# Designing a minibinder against a ThiS family protein

A lone tryptophan sits on a helix of the target, a ThiS family protein from Chloroflexota. The site around it also takes in loops and a methionine-bearing strand. The binder is a helical miniprotein of 79 residues.

Target sequence: MSVKVNVHYFLPHLTRDQDIVEVYGNTVDECLEQFISEYPKAREWLFREDGNLSNLVDVRVNLESSEPEGLAKPVKDGDEILLVMMISGG

Starting binder, the initial lead: SDMRRFADLLLDYFEDEKSKRLVKEVLKSNLSEQDKLAALMLIFQVAVMGEVAKKLAEMYRKKYPKGFKWAEENGVFNQ

Predicted structure:
Amino acid sequence: MSVKVNVHYFLPHLTRDQDIVEVYGNTVDECLEQFISEYPKAREWLFREDGNLSNLVDVRVNLESSEPEGLAKPVKDGDEILLVMMISGG
Amino acid sequence: SDMRRFADLLLDYFEDEKSKRLVKEVLKSNLSEQDKLAALMLIFQVAVMGEVAKKLAEMYRKKYPKGFKWAEENGVFNQ
């Protein structure tokens, strides 16, 4: 089973006609890294140069905020990570 | 800066002249860096999310009032 990465509110043109990308991972970070392995252009939208999540993307797991855990937030099979381009935090 | 980096990403992302022009007009404006960043995000959200963007945009009205007003005056919300 897998984790779903929903890009409908992120970069829908990056994945063309596909709102959901299925990945494997045990944390938000692992799932996003696998997503980036398939769509490398996403890296500069998701991460700052220092390796932290951009404050221009909000990351939710099953609609719950990923804060305060952020990239370390655990995920399990069947979870959905929602990416939303918005000014978050800060 | 985060604002300048985001503007560069948007100029690479958008193919249409209207969106590119709006990004360039934000860069030329007298807005603060934070209001420029908000205006850029509003341009992106409307272009990509359509009507859903209106709900997200209201979150910016109070926190970034000058950037939000710039977007209104420059037709960002007029699809």

Every structure and change in binding described here comes from a model's prediction, and none is measured.

## Trial 1: Positions 5 and 56

Lysine in place of the binder's Arg5, with valine in place of its Leu56, is predicted to make it worse at holding the target. Arg5, on helix 1, hydrogen-bonds to the backbone of target Glu44, whereas lysine rests against target Trp45. Position 56, on helix 4, only grazes the target either way. The lost bond may matter, though several neighbouring helix 1 contacts also disappear.

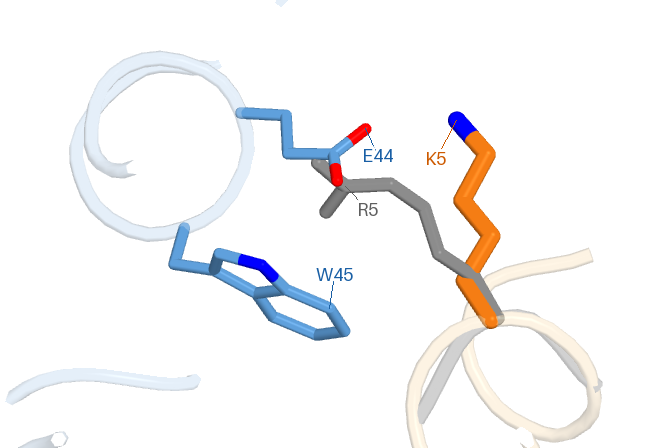
Lysine in place of Arg5 near target Glu44 and Trp45, with the old binder overlaid on the new pose (old side chain gray, new orange, target blue). The close-ups each come from a single predicted structure, whose polar contacts are dashed; the description keeps to bonds found in a majority of the models.

## Trial 2: Positions 6 and 37

Tryptophan in place of Phe6, with threonine in place of Leu37, appears to compromise predicted binding severely. Phe6 lies against target Trp45, Leu56 and Met85, while Leu37, on helix 3, meets target Leu56 and Ile87. The variant cannot be placed reliably. Extra bulk or added polarity could each disturb this greasy patch.

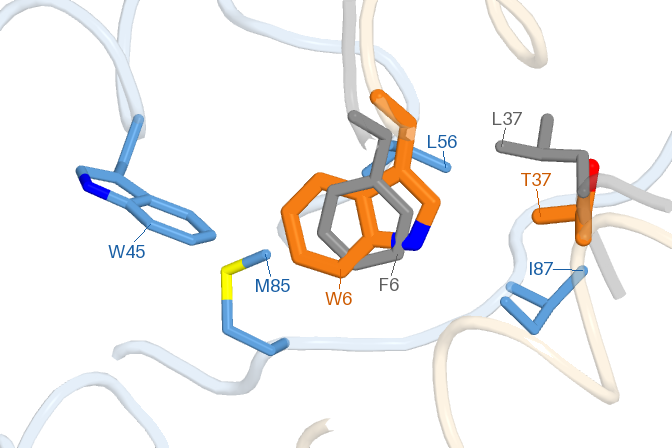
Tryptophan in place of Phe6 and threonine in place of Leu37, with target Trp45, Leu56, Met85 and Ile87.

## Trial 3: Positions 45 and 59

With tyrosine in place of Gln45 and leucine in place of Met59, the modelled complex forms more readily. Tyr45, on helix 3, keeps glutamine's hydrogen bond to the backbone of target Met85 and also packs against that residue. Leu59 only brushes target Met86, which methionine contacted more fully. Elsewhere, binder Asp2 gains a hydrogen bond to target Asn55, although binder Asp12 comes near the like-charged target Glu44. The ring's added packing plausibly helps, but neither mutation is tested alone. Both enter the current lead.

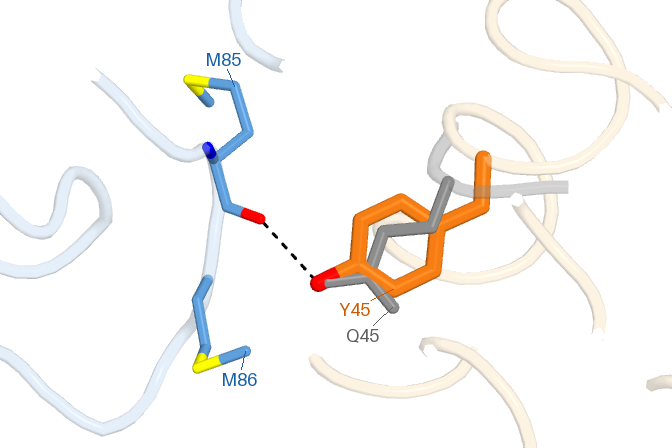
Tyrosine in place of Gln45, beside target Met85 and Met86.

## Trial 4: Positions 2 and 59

The variant with proline in place of Asp2 and phenylalanine in place of Leu59 is predicted to have far lower affinity. Asp2 makes a salt bridge with target Arg48 and a hydrogen bond to target Asn55, and proline's side chain can supply neither. No dependable pose emerges, so a clash from Phe59 also remains possible.

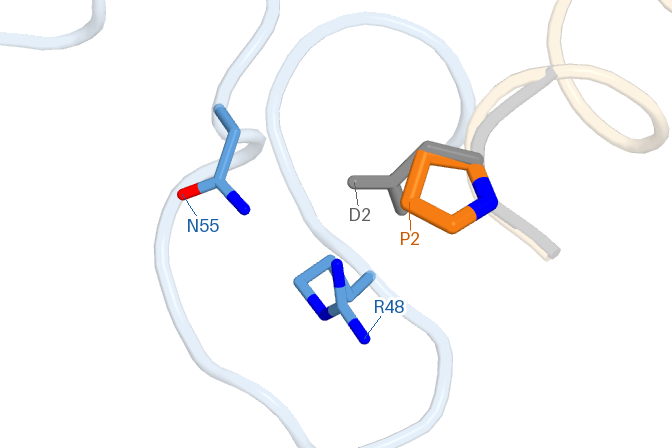
Proline in place of Asp2, overlaid on the earlier pose near target Arg48 and Asn55.

## Trial 5: Position 13

With alanine in place of Tyr13, predicted binding is far worse than the current lead's. Tyr13, on helix 1, nestles against target Leu11 and Trp45 and hydrogen-bonds to target His13. Alanine has neither ring nor hydroxyl, and the model finds no convincing complex. This single mutation suggests that Tyr13 is an anchor.

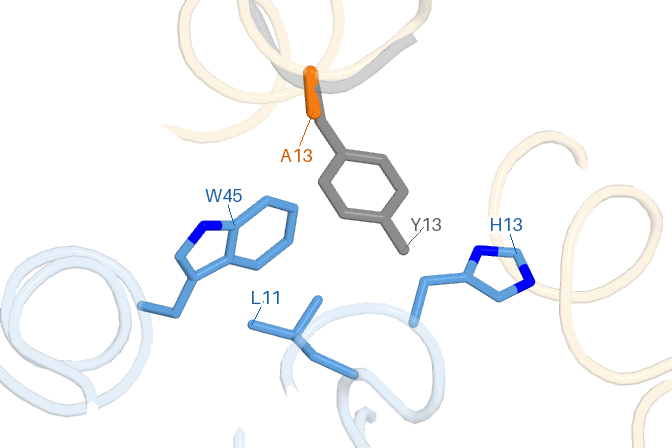
Alanine in place of Tyr13, overlaid on the earlier pose near target Leu11, His13 and Trp45.

## Trial 6: Positions 5 and 48

For histidine in place of Arg5 and tyrosine in place of Val48, the takeaway is that predicted binding deteriorates. In the current lead, Arg5 reaches the backbones of target Glu44 and Phe47, but the shorter histidine bonds only to Glu44. Tyr48 keeps valine's contact with target Pro12 and adds His13. However, binder Met41 loses target Leu56 and binder Phe44 loses target Trp45, so a gain at the edge may come at the centre's expense.

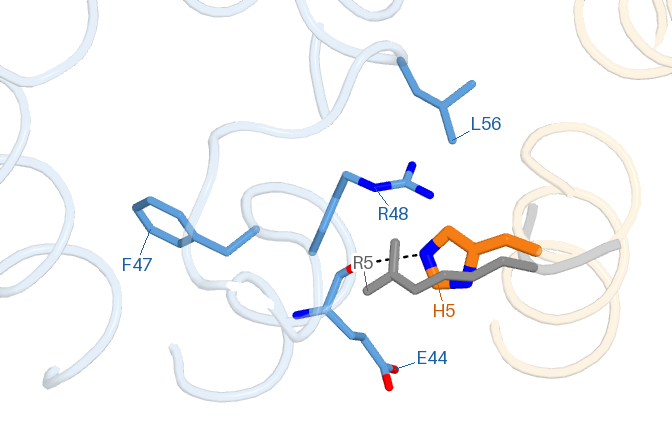
Histidine in place of Arg5, with target Glu44, Phe47, Arg48 and Leu56.

## Trial 7: Positions 6 and 45

Tyrosine in place of Phe6, with valine in place of Tyr45, makes the binder much worse at holding the target, according to the prediction. Both original rings touch target Met85, and the variant's pose is unresolved. Tyr6 may push a hydroxyl into nonpolar surroundings, while valine's side chain cannot replace Tyr45's hydrogen bond.

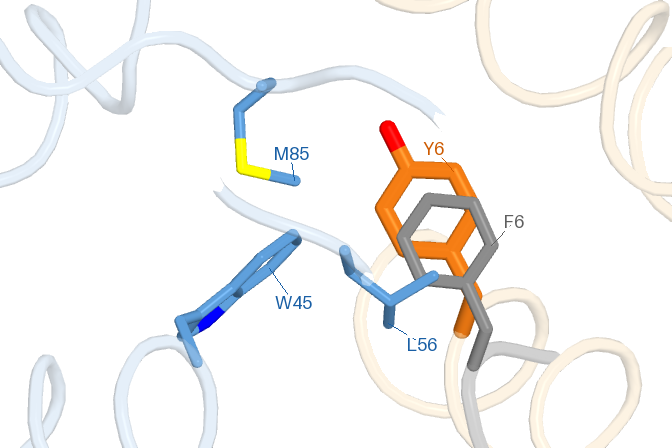
Tyrosine in place of Phe6, with target Trp45, Leu56 and Met85.

## Trial 8: Position 56

Histidine in place of the binder's Leu56 appears to weaken modelled binding. Leucine skims target Tyr9, and histidine skims target Val84. Such faint contacts do not explain the result.

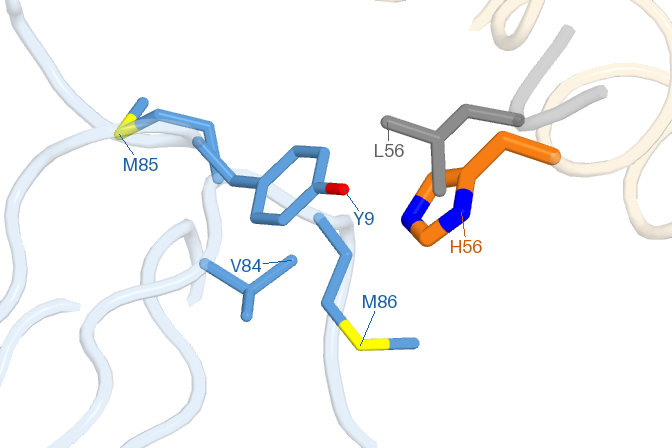
Histidine in place of binder Leu56, near target Tyr9, Val84, Met85 and Met86.

## Trial 9: Positions 9 and 60

With tryptophan in place of Leu9 and leucine in place of Tyr60, the complex is predicted to form far less readily. Leu9 fits against target Glu44 and Trp45. Tyr60, on helix 4, both leans on target Ile87 and hydrogen-bonds to its backbone. Without a trustworthy pose, crowding at position 9 and the missing hydroxyl at 60 are both candidate causes.

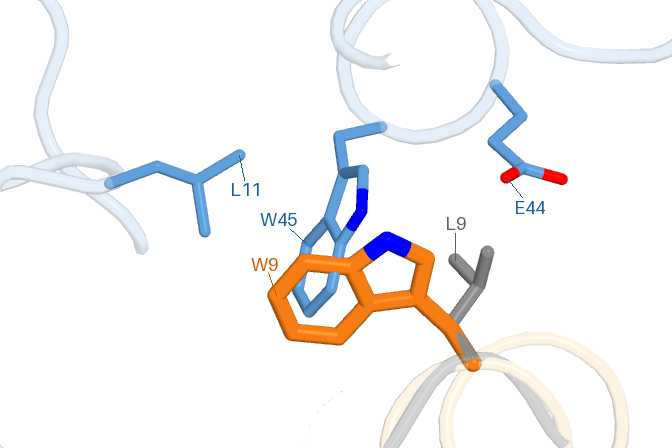
Tryptophan in place of Leu9, overlaid on the earlier pose near target Leu11, Glu44 and Trp45.

## Trial 10: Positions 13 and 60

Tryptophan in place of Tyr13, with phenylalanine in place of Tyr60, sharply lowers computed affinity. Both positions stay aromatic, yet no credible pose is found. The tyrosines hydrogen-bond to target His13 and Ile87 respectively, so a ring alone may be insufficient at one or both.

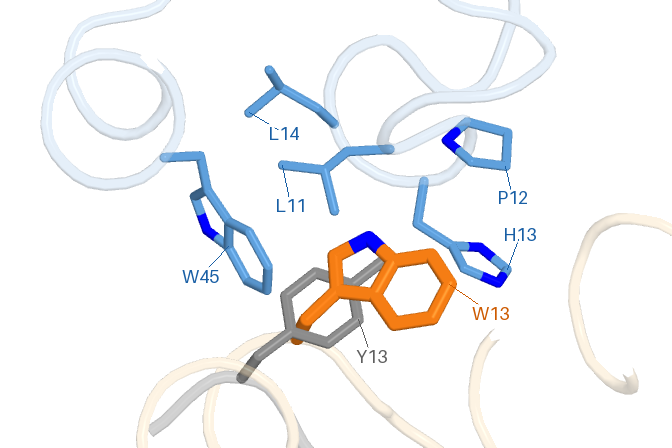
Tryptophan in place of Tyr13, with target Leu11, Pro12, His13, Leu14 and Trp45.

## Trial 11: Position 60

With glycine in place of Tyr60, expected binding falls far below the current lead's, and the pose is uncertain. Glycine gives up both the packing and the hydrogen bond at target Ile87, and may also loosen helix 4. All three replacements tried here lack the hydroxyl, but only this one is tested alone.

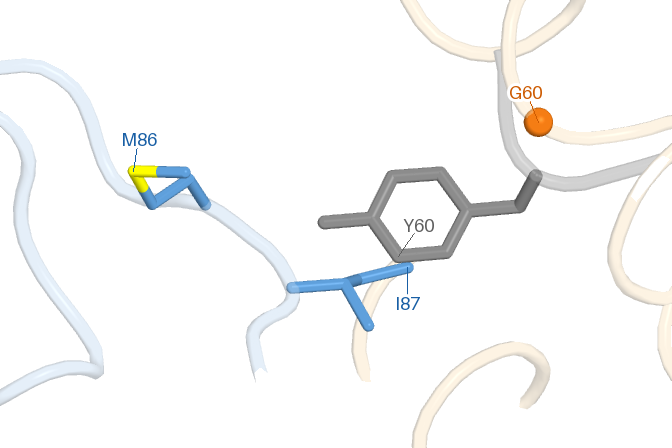
Glycine in place of Tyr60, near target Met86 and Ile87.

## Trial 12: Position 49

For leucine in place of Met49, the verdict is that predicted binding improves. Methionine, on helix 3, touches target Tyr9, whereas leucine contacts both Tyr9 and Pro12. Binder Val48 lets go of Pro12, and binder Val52 picks up target His8. The compact, branched side chain probably suits this stretch of the target better. Leu49 joins the current lead.

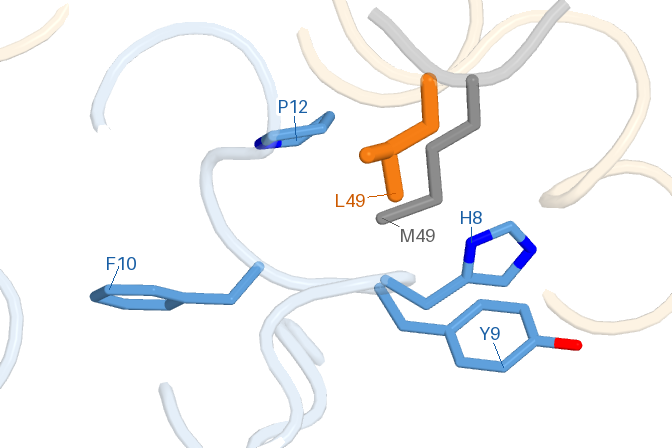
Leucine in place of Met49, with target His8, Tyr9, Phe10 and Pro12.

## Trial 13: Positions 13 and 41

Phenylalanine in place of Tyr13, with valine in place of Met41, is predicted to leave the binder much worse at holding the target. No reliable pose results. Phenylalanine lacks the hydroxyl for target His13, and valine is probably too short to span target Leu56, Met85 and Met86 as Met41 does. Either loss could be responsible.

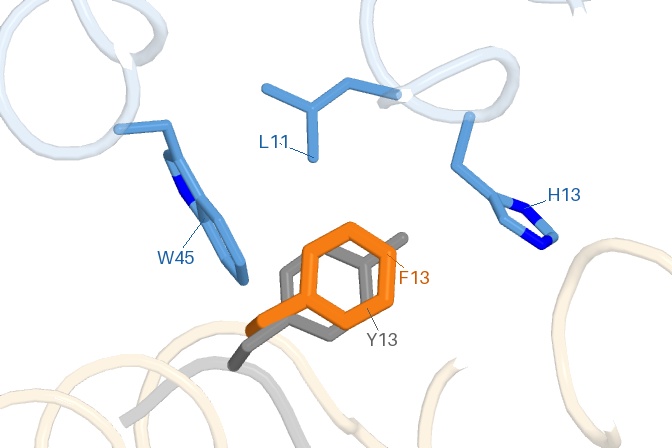
Phenylalanine in place of Tyr13, with target Leu11, His13 and Trp45.

## Trial 14: Position 10

Phenylalanine in place of Leu10 appears to damage predicted binding badly. Leu10, on helix 1, sits against target Trp45, and the variant has no convincing placement. Since both side chains are hydrophobic, size or shape is the likely problem.

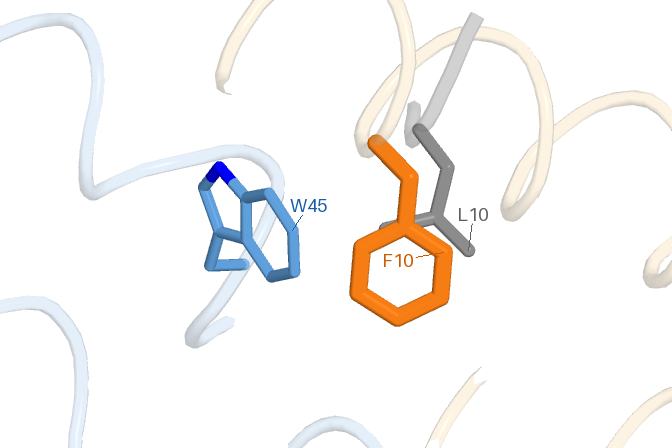
Phenylalanine in place of Leu10, beside target Trp45.

## Trial 15: Positions 2 and 5

With tyrosine in place of Asp2 and histidine in place of Arg5, the modelled complex forms far less readily, and its arrangement is unclear. Tyrosine cannot make the salt bridge to target Arg48, and histidine falls short of target Phe47 in trial 6. Both variants lacking Asp2 fare very poorly, though each carries a second mutation.

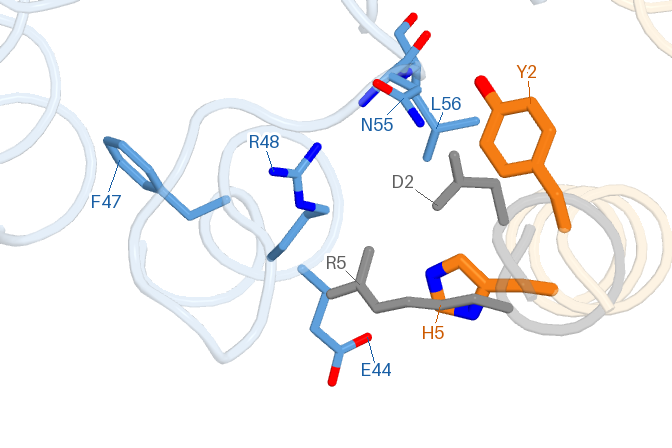
Tyrosine in place of Asp2 and histidine in place of Arg5, with target Glu44, Phe47, Arg48, Asn55 and Leu56.

## Trial 16: Positions 45 and 49

Glutamine in place of Tyr45, with tryptophan in place of Leu49, is predicted to lower affinity. Glutamine keeps the backbone bond to target Met85 but loses the ring's packing. Trp49 gives up target Pro12, keeps Tyr9, adds Phe10 and Met85, and bonds to the backbone of His8. Binder Val52 loses target His8, and binder Arg5 trades target Phe47 for Ser54. The new contacts apparently do not offset the losses.

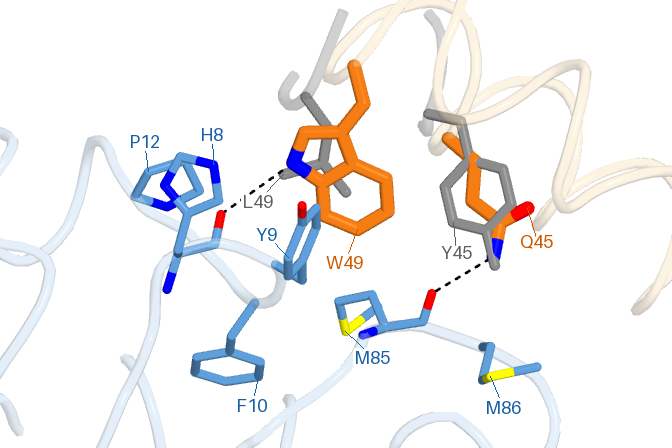
Tryptophan in place of Leu49 and glutamine in place of Tyr45, with target His8, Tyr9, Phe10, Pro12, Met85 and Met86.

## The overall best design

The best design comes from trial 12 and carries Tyr45, Leu49 and Leu59. It has a confidently modelled interface and is predicted to bind far better than the starting binder.

Final sequence: SDMRRFADLLLDYFEDEKSKRLVKEVLKSNLSEQDKLAALMLIFYVAVLGEVAKKLAELYRKKYPKGFKWAEENGVFNQ

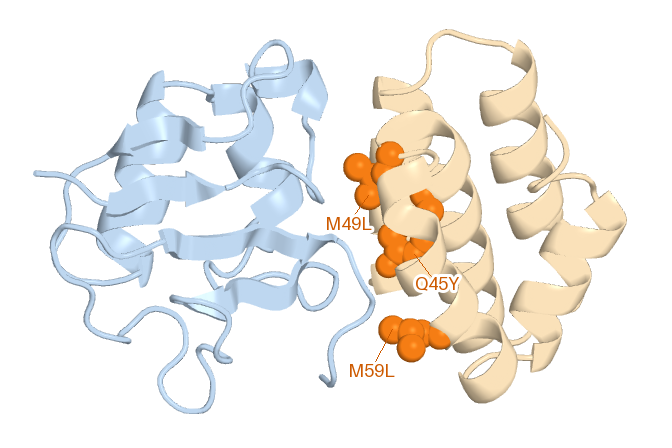
The final complex, with the target pale blue, the binder pale orange and side chains that differ from the start as orange spheres.

## What this target wants

The predictions favor a closely fitted hydrophobic centre. Binder Phe6, Leu9, Leu10 and Phe44 surround target Trp45, while Leu37 and Met41 cover the patch around target Leu56. Leucine is preferred at binder position 49, against target Tyr9 and Pro12.

They also favor tyrosines that both pack and hydrogen-bond: binder Tyr13 at target Leu11, Trp45 and His13, Tyr45 at target Met85, and Tyr60 at target Ile87. At the edge, the preference is for an acidic residue at position 2 facing target Arg48, and a long hydrogen-bond donor at position 5 reaching the backbones of target Glu44 and Phe47.

The changes to avoid are larger side chains around target Trp45, removal of Tyr13 or Tyr60, and histidine at binder position 56. The evidence is cleanest for positions 10, 13, 49, 56 and 60, which are mutated singly. The other preferences are inferred from contacts and paired mutations.